The target is a BolA family protein from Gammaproteobacteria.

Target sequence: MEKQEIIDLVKVAMPDAAVEPEGADCSFTLNVVSQAFKGEKLLARQQKVLKVFTDQLQSGALHSLSVRAYTPEEWEKILANQKSVQIEM

Starting binder: SDEDVIKGGFAAVELIFFLPDGGRVGFEIPLKTLREARESAREFMREIKREYRMPNLEADFEILNYKSPRLERLLRRIYDEVLAEVRAENQ

A model of the two together, with the target as the first chain:
């Protein structure tokens, strides 16, 4: 699958989500950032994302899918931590 | 309780499920306690079993953020116990 196809599929289900797919071909890790995850348990977040790709996992268009589901606040903390470790600009 | 806390802070674990058609799905789960490991494993294993209709659910895990043979053995025991529990629920 192409990365844009993955982004498009998630955004149909979660229009407010920002999606960052990592990987290629049929093996991806998805970083999905959505305000809709606020207050939700991890399982509920992961279910929303997983259900988007049920058909692709069954057909073999995706062989491997790993999901990371964050709120925008959580994502900002991750980016701030990475930026403080890699301060060169 | 304090006895359930993962020493050294937290673990990031990928819980991995192997689908019947050869595919796999993984979920990154931050854990502060072993109780969280057991609880999240139950929730995810039940959901994946139901979603993919897998009577013989197959799963594994990987600790992403540190190397601890003791923690790996503890998580292996927990996940094996929960996997057996969840498999038995449709027997």
């Amino acid at each position: 699958m192409e990365k844009q196809e993955i982004i498009d599929l998630v955004k149909v289900a979660m229009p407010d989500a920002a999606v960052e797919p990592e990987g290629a071909d049929c093996s991806f890790t998805l970083n999905v950032v959505s305000q809709a995850f606020k207050g939700e348990k991890l399982l509920a977040r992961q279910q929303k994302v997983l259900k988007v790709f049920t058909d692709q996992l069954q057909s073999g268009a995706l062989h491997s899918l790993s999901v990371r589901a964050y709120t925008p606040e959580e994502w900002e903390k991750i980016l701030a931590n990475q930026k403080s470790v890699q301060i060169e600009m | 309780s304090d006895e359930d806390v993962i020493k050294g802070g937290f673990a990031a674990v990928e819980l991995i499920f192997f689908l019947p058609d050869g595919g796999r799905v993984g979920f990154e789960i931050p854990l502060k306690t072993l109780r969280e490991a057991r609880e999240s494993a139950r929730e995810f294993m039940r959901e994946i079993k139901r979603e993919y209709r897998m009577p013989n659910l197959e799963a594994d895990f990987e600790i992403l953020n540190y190397k601890s043979p003791r923690l790996e053995r503890l998580l292996r025991r927990i996940y094996d116990e929960v996997l057996a529990e969840v498999r038995a629920e449709n027997q």

All structures and outcomes described here were predicted computationally, and none has been checked at the bench.

## Variant 1: R50L

R50L ranked about level with the starting design, which remained the incumbent. Neither arginine nor leucine at this site in the binder's second helix kept a steady contact with the target. A hydrogen bond appeared elsewhere, between binder Glu28 and target Tyr70, but brought no clear advantage.

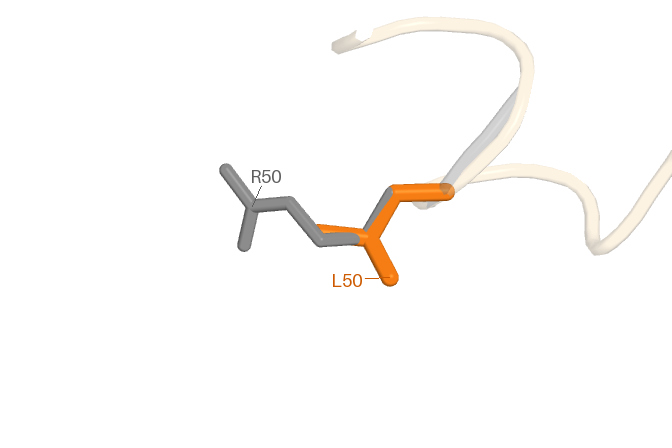
R50L, with the old binder laid onto the new pose, the old side chain gray and the new one orange; target residues, blue in these close-ups, are too distant to appear here. Only one of the repeated predictions is pictured each time, with dashes for its possible hydrogen bonds; the text follows the consensus of the predictions, so the two can differ.

## Variant 2: F44I

Predicted affinity decreased with F44I. Phe44, in the binder's second helix, had rested against Leu42, Leu43 and Gln46 of a target helix. The shorter, β-branched isoleucine may cover that surface poorly, but the variant could not be placed reliably on the target, so its contacts are unknown.

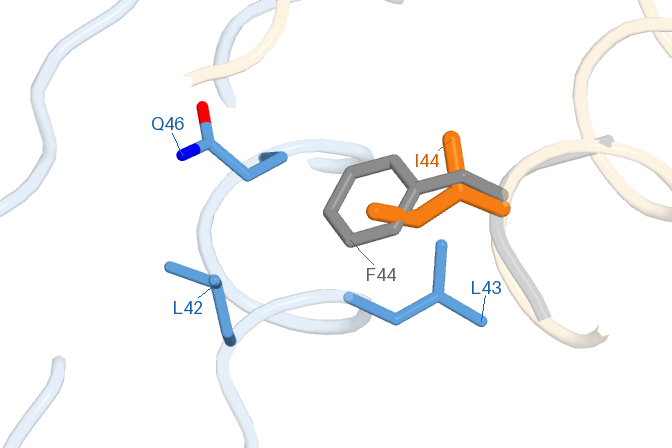
F44I, laid onto the earlier design's pose, beside target Leu42, Leu43 and Gln46.

## Variant 3: E47Q

E47Q left predicted affinity essentially unchanged and was not kept. Glu47, a turn further along the binder helix, had lain against target Leu43 and Gln47 and hydrogen-bonded to the latter. Glutamine retained only the packing with target Gln47, suggesting that neither the charge nor that hydrogen bond contributed much.

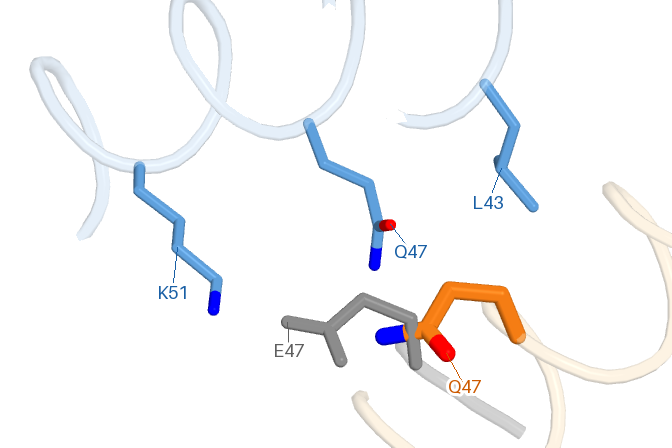
E47Q with target Leu43, Gln47 and Lys51.

## Variant 4: E43L

The E43L variant was expected to bind about as well as the incumbent, which stayed. Binder Glu43, also in the second helix, only grazed target Lys41 and Leu43, and leucine merely brushed Leu43. The position seems too peripheral for a hydrophobic side chain to bury much surface.

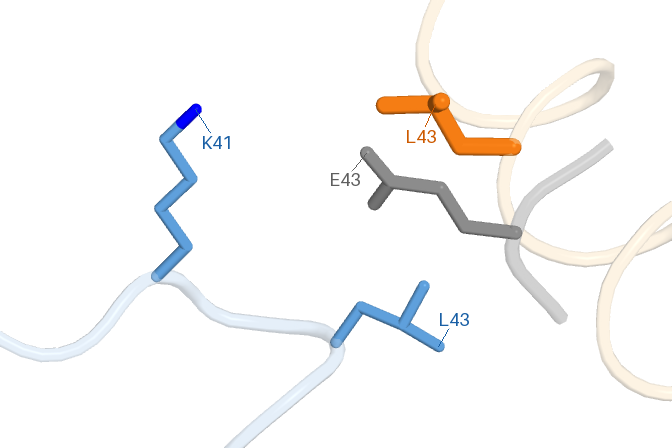
E43L near target Lys41 and Leu43.

## Variant 5: F44R

F44R ranked lower than the incumbent. No dependable binding arrangement emerged, leaving only the old contacts to reason from. Binder Phe44 had covered target Leu42 and Leu43 as well as Gln46, and a flexible, charged arginine is probably a poor partner for that largely nonpolar patch.

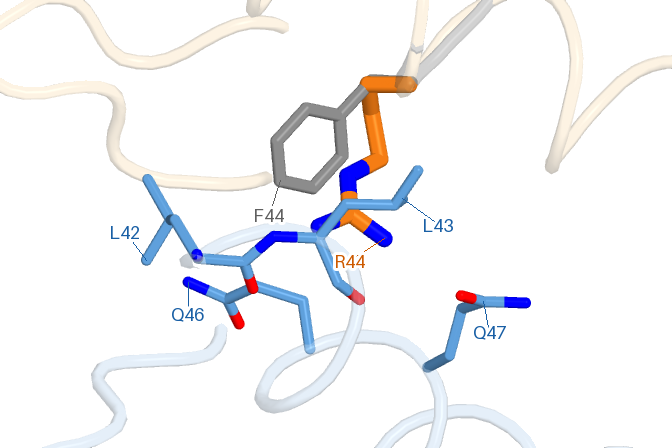
F44R, laid onto the earlier design's pose, with target Leu42, Leu43, Gln46 and Gln47.

## Variant 6: F44H

With F44H, predicted affinity increased greatly, and the variant became the incumbent. Binder His44 stayed against target Leu43, gave up phenylalanine's contact with Leu42, and formed a hydrogen bond to Gln46 where there had been only packing. Histidine probably suits this spot because it offers a flat ring to the leucine and a polar nitrogen to the glutamine's amide. Binder Glu28 also gained a hydrogen bond to target Tyr70, although that bond had appeared with R50L without evident benefit.

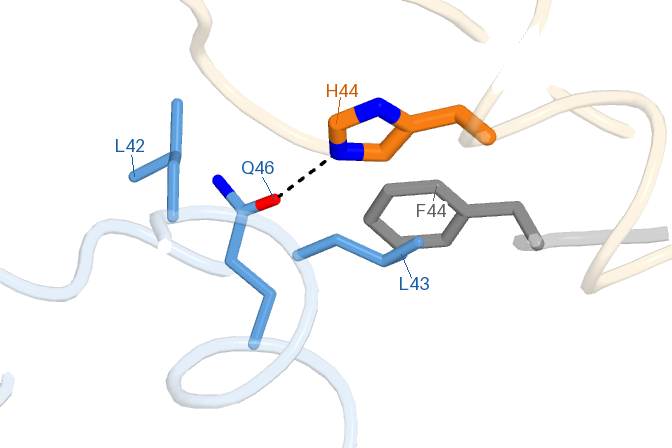
F44H with target Leu42, Leu43 and Gln46.

## Variant 7: G23A

G23A ranked higher and was carried forward alongside F44H. Gly23 lay in the binder's second strand, which pairs with a target strand through backbone hydrogen bonds, and it scarcely reached target His63. Alanine's methyl group met target Leu57. Along the strand, binder Arg24 gained a hydrogen bond to target Ser64, and binder Phe27 a contact with target Val67. Both the added packing and a less flexible backbone may have helped.

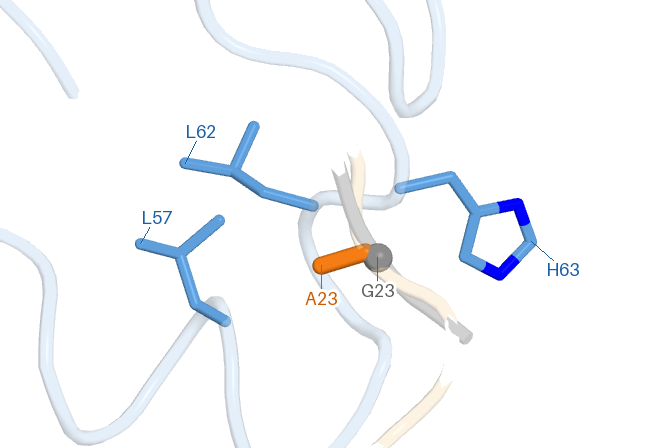
G23A with target Leu57, Leu62 and His63.

## Variant 8: E14P

E14P was expected to be a much weaker binder and was dropped. Glu14, in the binder's first strand, had hydrogen-bonded to target Ser66; with proline, the model gave no trustworthy placement. Proline cannot make that bond, and it also lacks a backbone amide hydrogen and fits poorly within strands, so it may have disturbed the binder's own sheet.

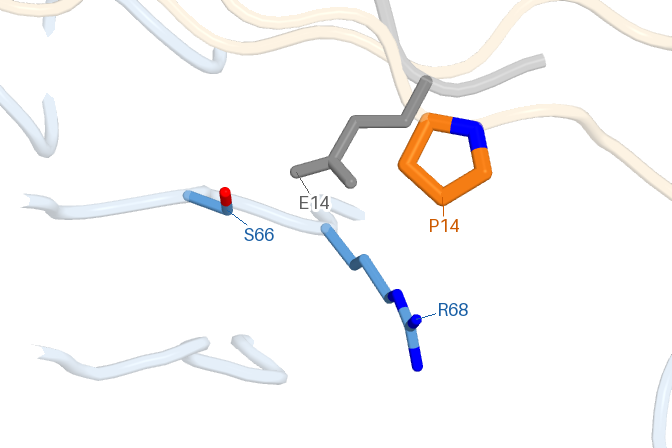
E14P beside target Ser66 and Arg68.

## Variant 9: H44L

Predicted affinity decreased sharply with H44L, so histidine stayed. Leucine still touched target Leu43 but could not hydrogen-bond to Gln46, and the binder shifted. Contacts were also lost between binder Phe10 and target Ile78, binder Arg24 and target Ser64, and binder Phe27 and target Val67. Taken with the isoleucine and arginine results, this suggests that position 44 favors a ring, especially one able to hydrogen-bond.

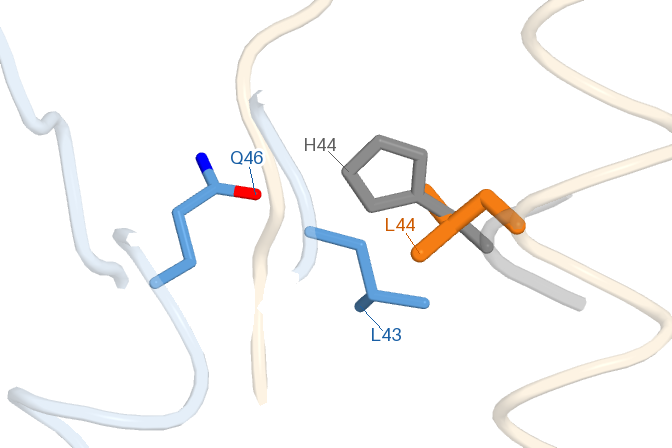
H44L with target Leu43 and Gln46.

## Variant 10: E47Y

E47Y was expected to be a stronger binder and became the incumbent. Binder Glu47 had been touching target Leu43 and Gln47; tyrosine kept both and extended to Leu50, although binder Phe27 lost its contact with target Val67. Since removing the charge with glutamine had made little difference, the gain probably came from the ring covering more of the target helix.

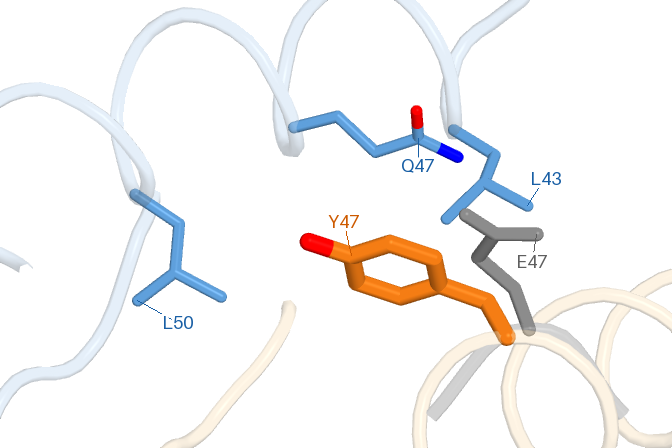
E47Y with target Leu43, Gln47 and Leu50.

## Variant 11: D4R

D4R made no appreciable difference to the ranking and was set aside. Asp4, in the binder's first helix, had no lasting target contact, while arginine skimmed target Val85 and Gln86. The pose shifted, bringing binder Ile6 against target Val85 and binder Leu34 and Leu71 against target Ile87, and parting binder Phe10 from target Asn81. These rearrangements near the target's C-terminus apparently offered no net benefit.

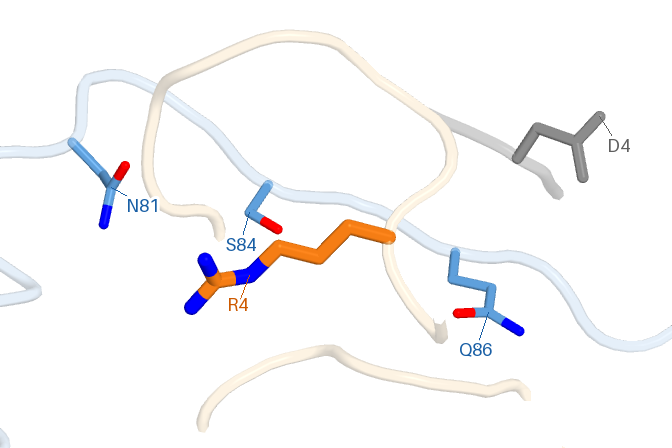
D4R, with the old binder laid onto the new pose, near target Asn81, Ser84 and Gln86.

## Variant 12: D21N

Predicted affinity held steady with D21N, and the incumbent was retained. Asp21, in a binder loop, had only glancing contact with target Gln58, whereas asparagine hydrogen-bonded to the backbone of target Leu57 and Gln58. Such bonds may do little more than replace those the same groups would make with water.

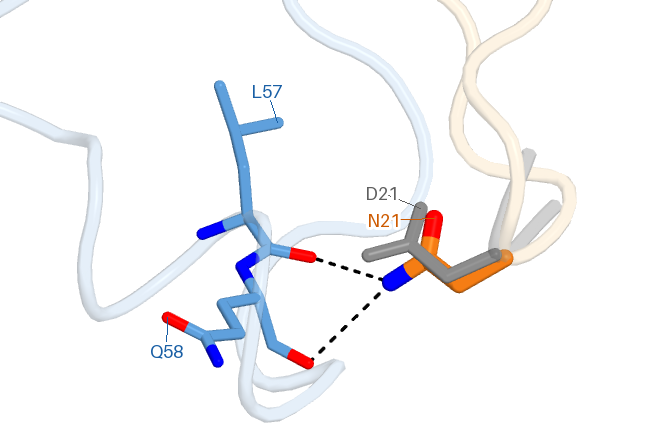
D21N beside target Leu57 and Gln58.

## Variant 13: F27H

F27H ranked far lower than the incumbent. Phe27, on the binder's second strand, had sat against target Gln46 and Leu50. Histidine preserved both contacts and added a hydrogen bond to Gln46, while binder Tyr47 lost touch with target Leu50. The contacts alone hardly explain so large a drop. Burying a polar ring beside Leu50 may be costly, particularly when target Gln46 already has a partner in binder His44.

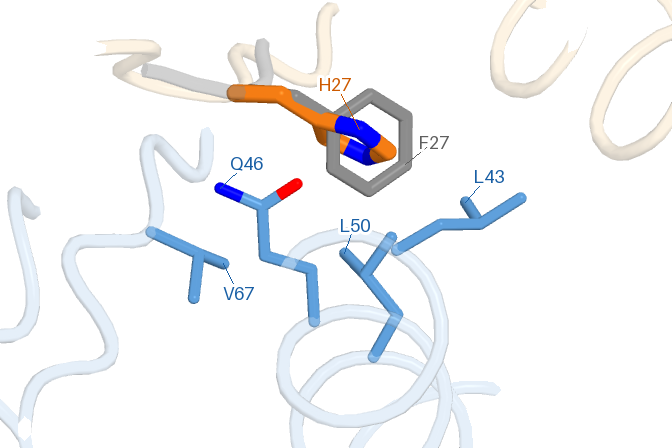
F27H among target Leu43, Gln46, Leu50 and Val67.

## Variant 14: I6V

I6V ranked alongside the incumbent and was not adopted. Neither isoleucine nor valine at this position in the binder's first helix engaged the target consistently, so shortening the side chain by a carbon presumably left the interface alone.

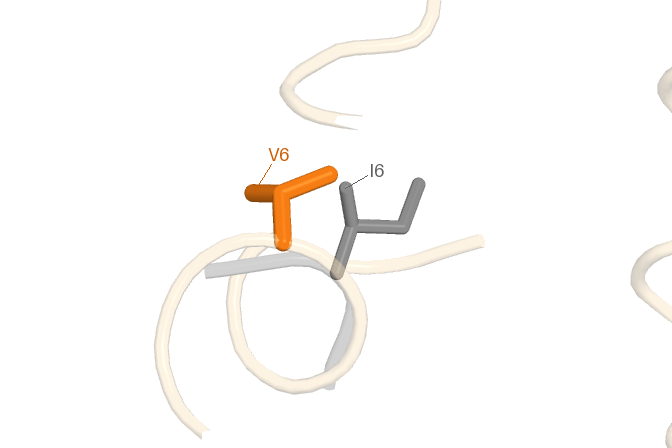
I6V, with no target residue near enough to be drawn.

## Variant 15: Y47F

Y47F had little effect on predicted affinity, and tyrosine stayed. Phenylalanine lay across the same target residues, Leu43, Gln47 and Leu50, while elsewhere binder Phe10 lost contact with target Asn81. The hydroxyl thus appears dispensable, which supports the ring as the useful part of binder Tyr47.

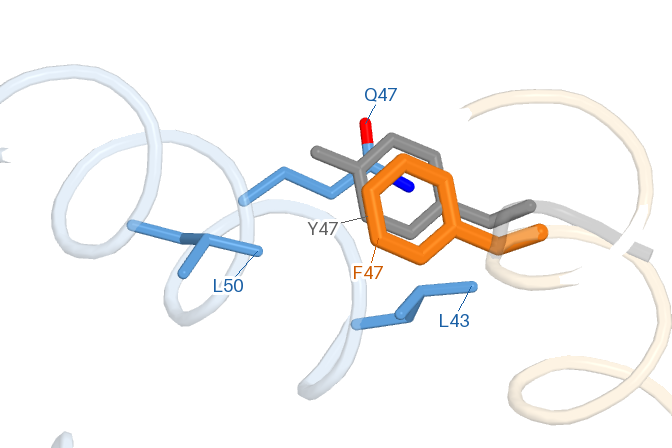
Y47F with target Leu43, Gln47 and Leu50.

## Variant 16: Y52W

The Y52W variant was expected to be neither stronger nor weaker as a binder, and was not kept. Tyr52, in the binder's second helix, lightly touched target Leu50 and Leu57 in the incumbent. Tryptophan settled against target Thr54, Leu57 and Gln58, and binder Ala23 regained a contact with Leu57 that had loosened. Why this extra packing earned nothing is unclear from the contacts.

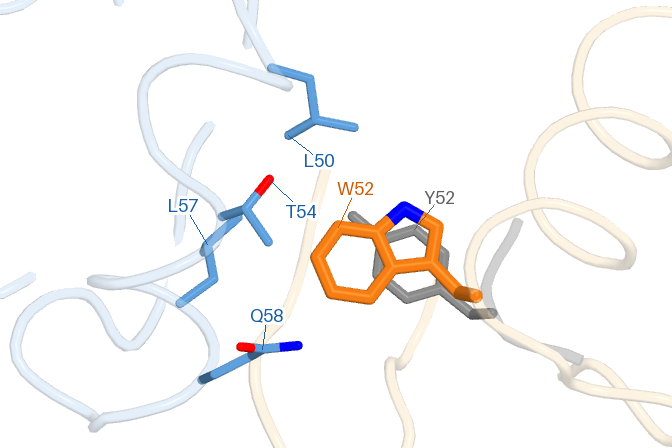
Y52W with target Leu50, Thr54, Leu57 and Gln58.

## Variant 17: Q91N

The ranking hardly moved with Q91N, leaving the incumbent in place. The binder's C-terminal residue made no persistent target contact as either glutamine or asparagine. Binder Phe10 again parted from target Asn81 without evident cost, suggesting that this contact matters little.

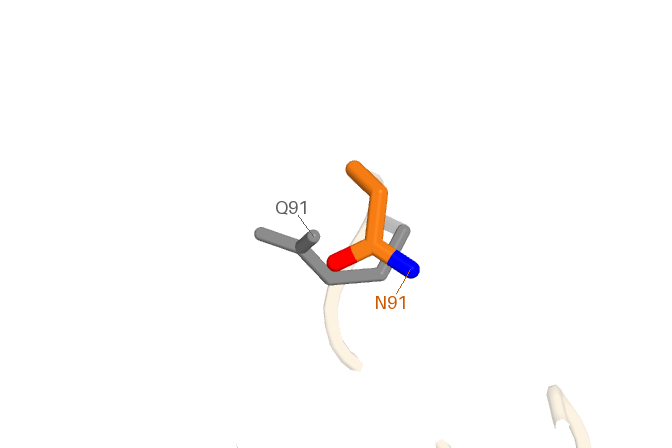
Q91N, with no target residue within drawing range.

## Variant 18: N65H

Predicted affinity was much the same with N65H, which was not carried forward. Asn65, in a binder loop, brushed target Gln82 and Val85, and histidine brushed only Gln82. Both side chains were probably too loosely engaged to matter.

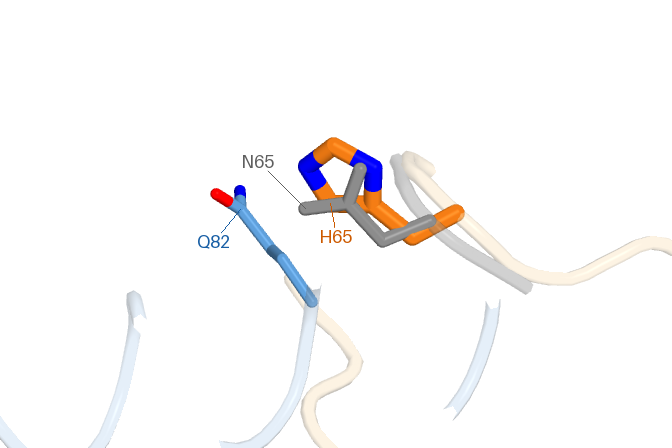
N65H near target Gln82.

## Variant 19: A23T

A23T ranked about even with the incumbent, so alanine remained. By now, binder Ala23 made only slight contact with target Leu57, Leu62 and His63. Threonine pressed against His63, but binder Val25 lost its contact with target Leu57, and the two effects may have cancelled. The result also fits the idea that replacing the flexible glycine mattered more than any particular contact.

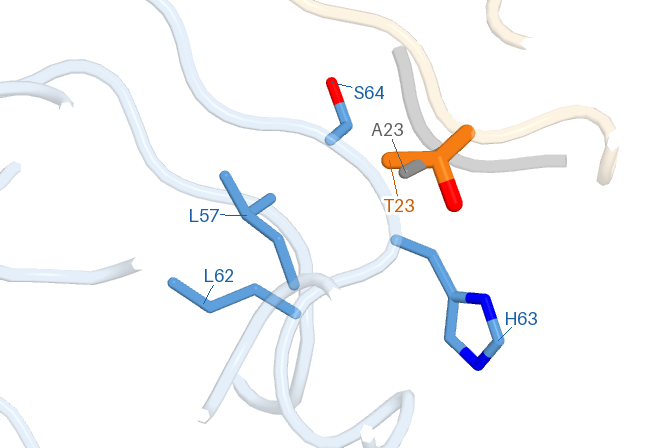
A23T with target Leu57, Leu62, His63 and Ser64.

## The resulting design

The best design overall was variant 10, carrying F44H+G23A+E47Y, and it ranked far higher than the start.

Final binder: SDEDVIKGGFAAVELIFFLPDGARVGFEIPLKTLREARESAREHMRYIKREYRMPNLEADFEILNYKSPRLERLLRRIYDEVLAEVRAENQ

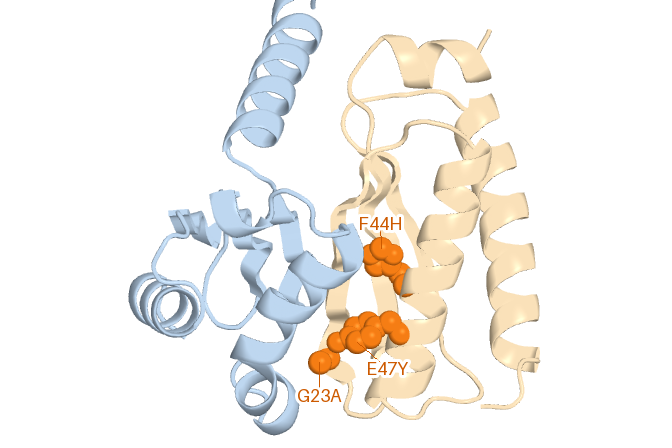
The whole final complex, with the target pale blue, the binder pale orange and the side chains that differ from the start shown as orange spheres.

## What the target wants

The predictions favor a binder that extends the target's sheet and covers the neighboring helix. In the confidently modelled final complex, binder Arg24, Gly26 and Glu28 paired with the backbone of target His63, Leu65 and Val67. Polar side chains accompanied this pairing: binder Arg24 bonded to target Ser64 and Ser66, binder Glu14 to Ser66, and binder Glu28 to Tyr70 and, through a salt bridge, Arg68. Binder Val25, Ile29, Pro30 and Phe10 added nonpolar packing. Of these binder positions only 14 was varied, so the needs of the others are inferred from the structure.

Against the target helix, the predictions favor histidine at binder position 44, touching target Leu43 and hydrogen-bonding to Gln46; a nonpolar phenylalanine ring at 27, against target Gln46 and Leu50; and tyrosine or phenylalanine at 47, spanning target Leu43, Gln47 and Leu50. At binder position 23, they favor alanine or threonine over glycine.

They disfavor aliphatic residues or arginine at binder position 44, histidine at 27 and proline at 14. Extra contacts at the rim, from binder positions 4, 21 or 52, left predicted affinity about where it was.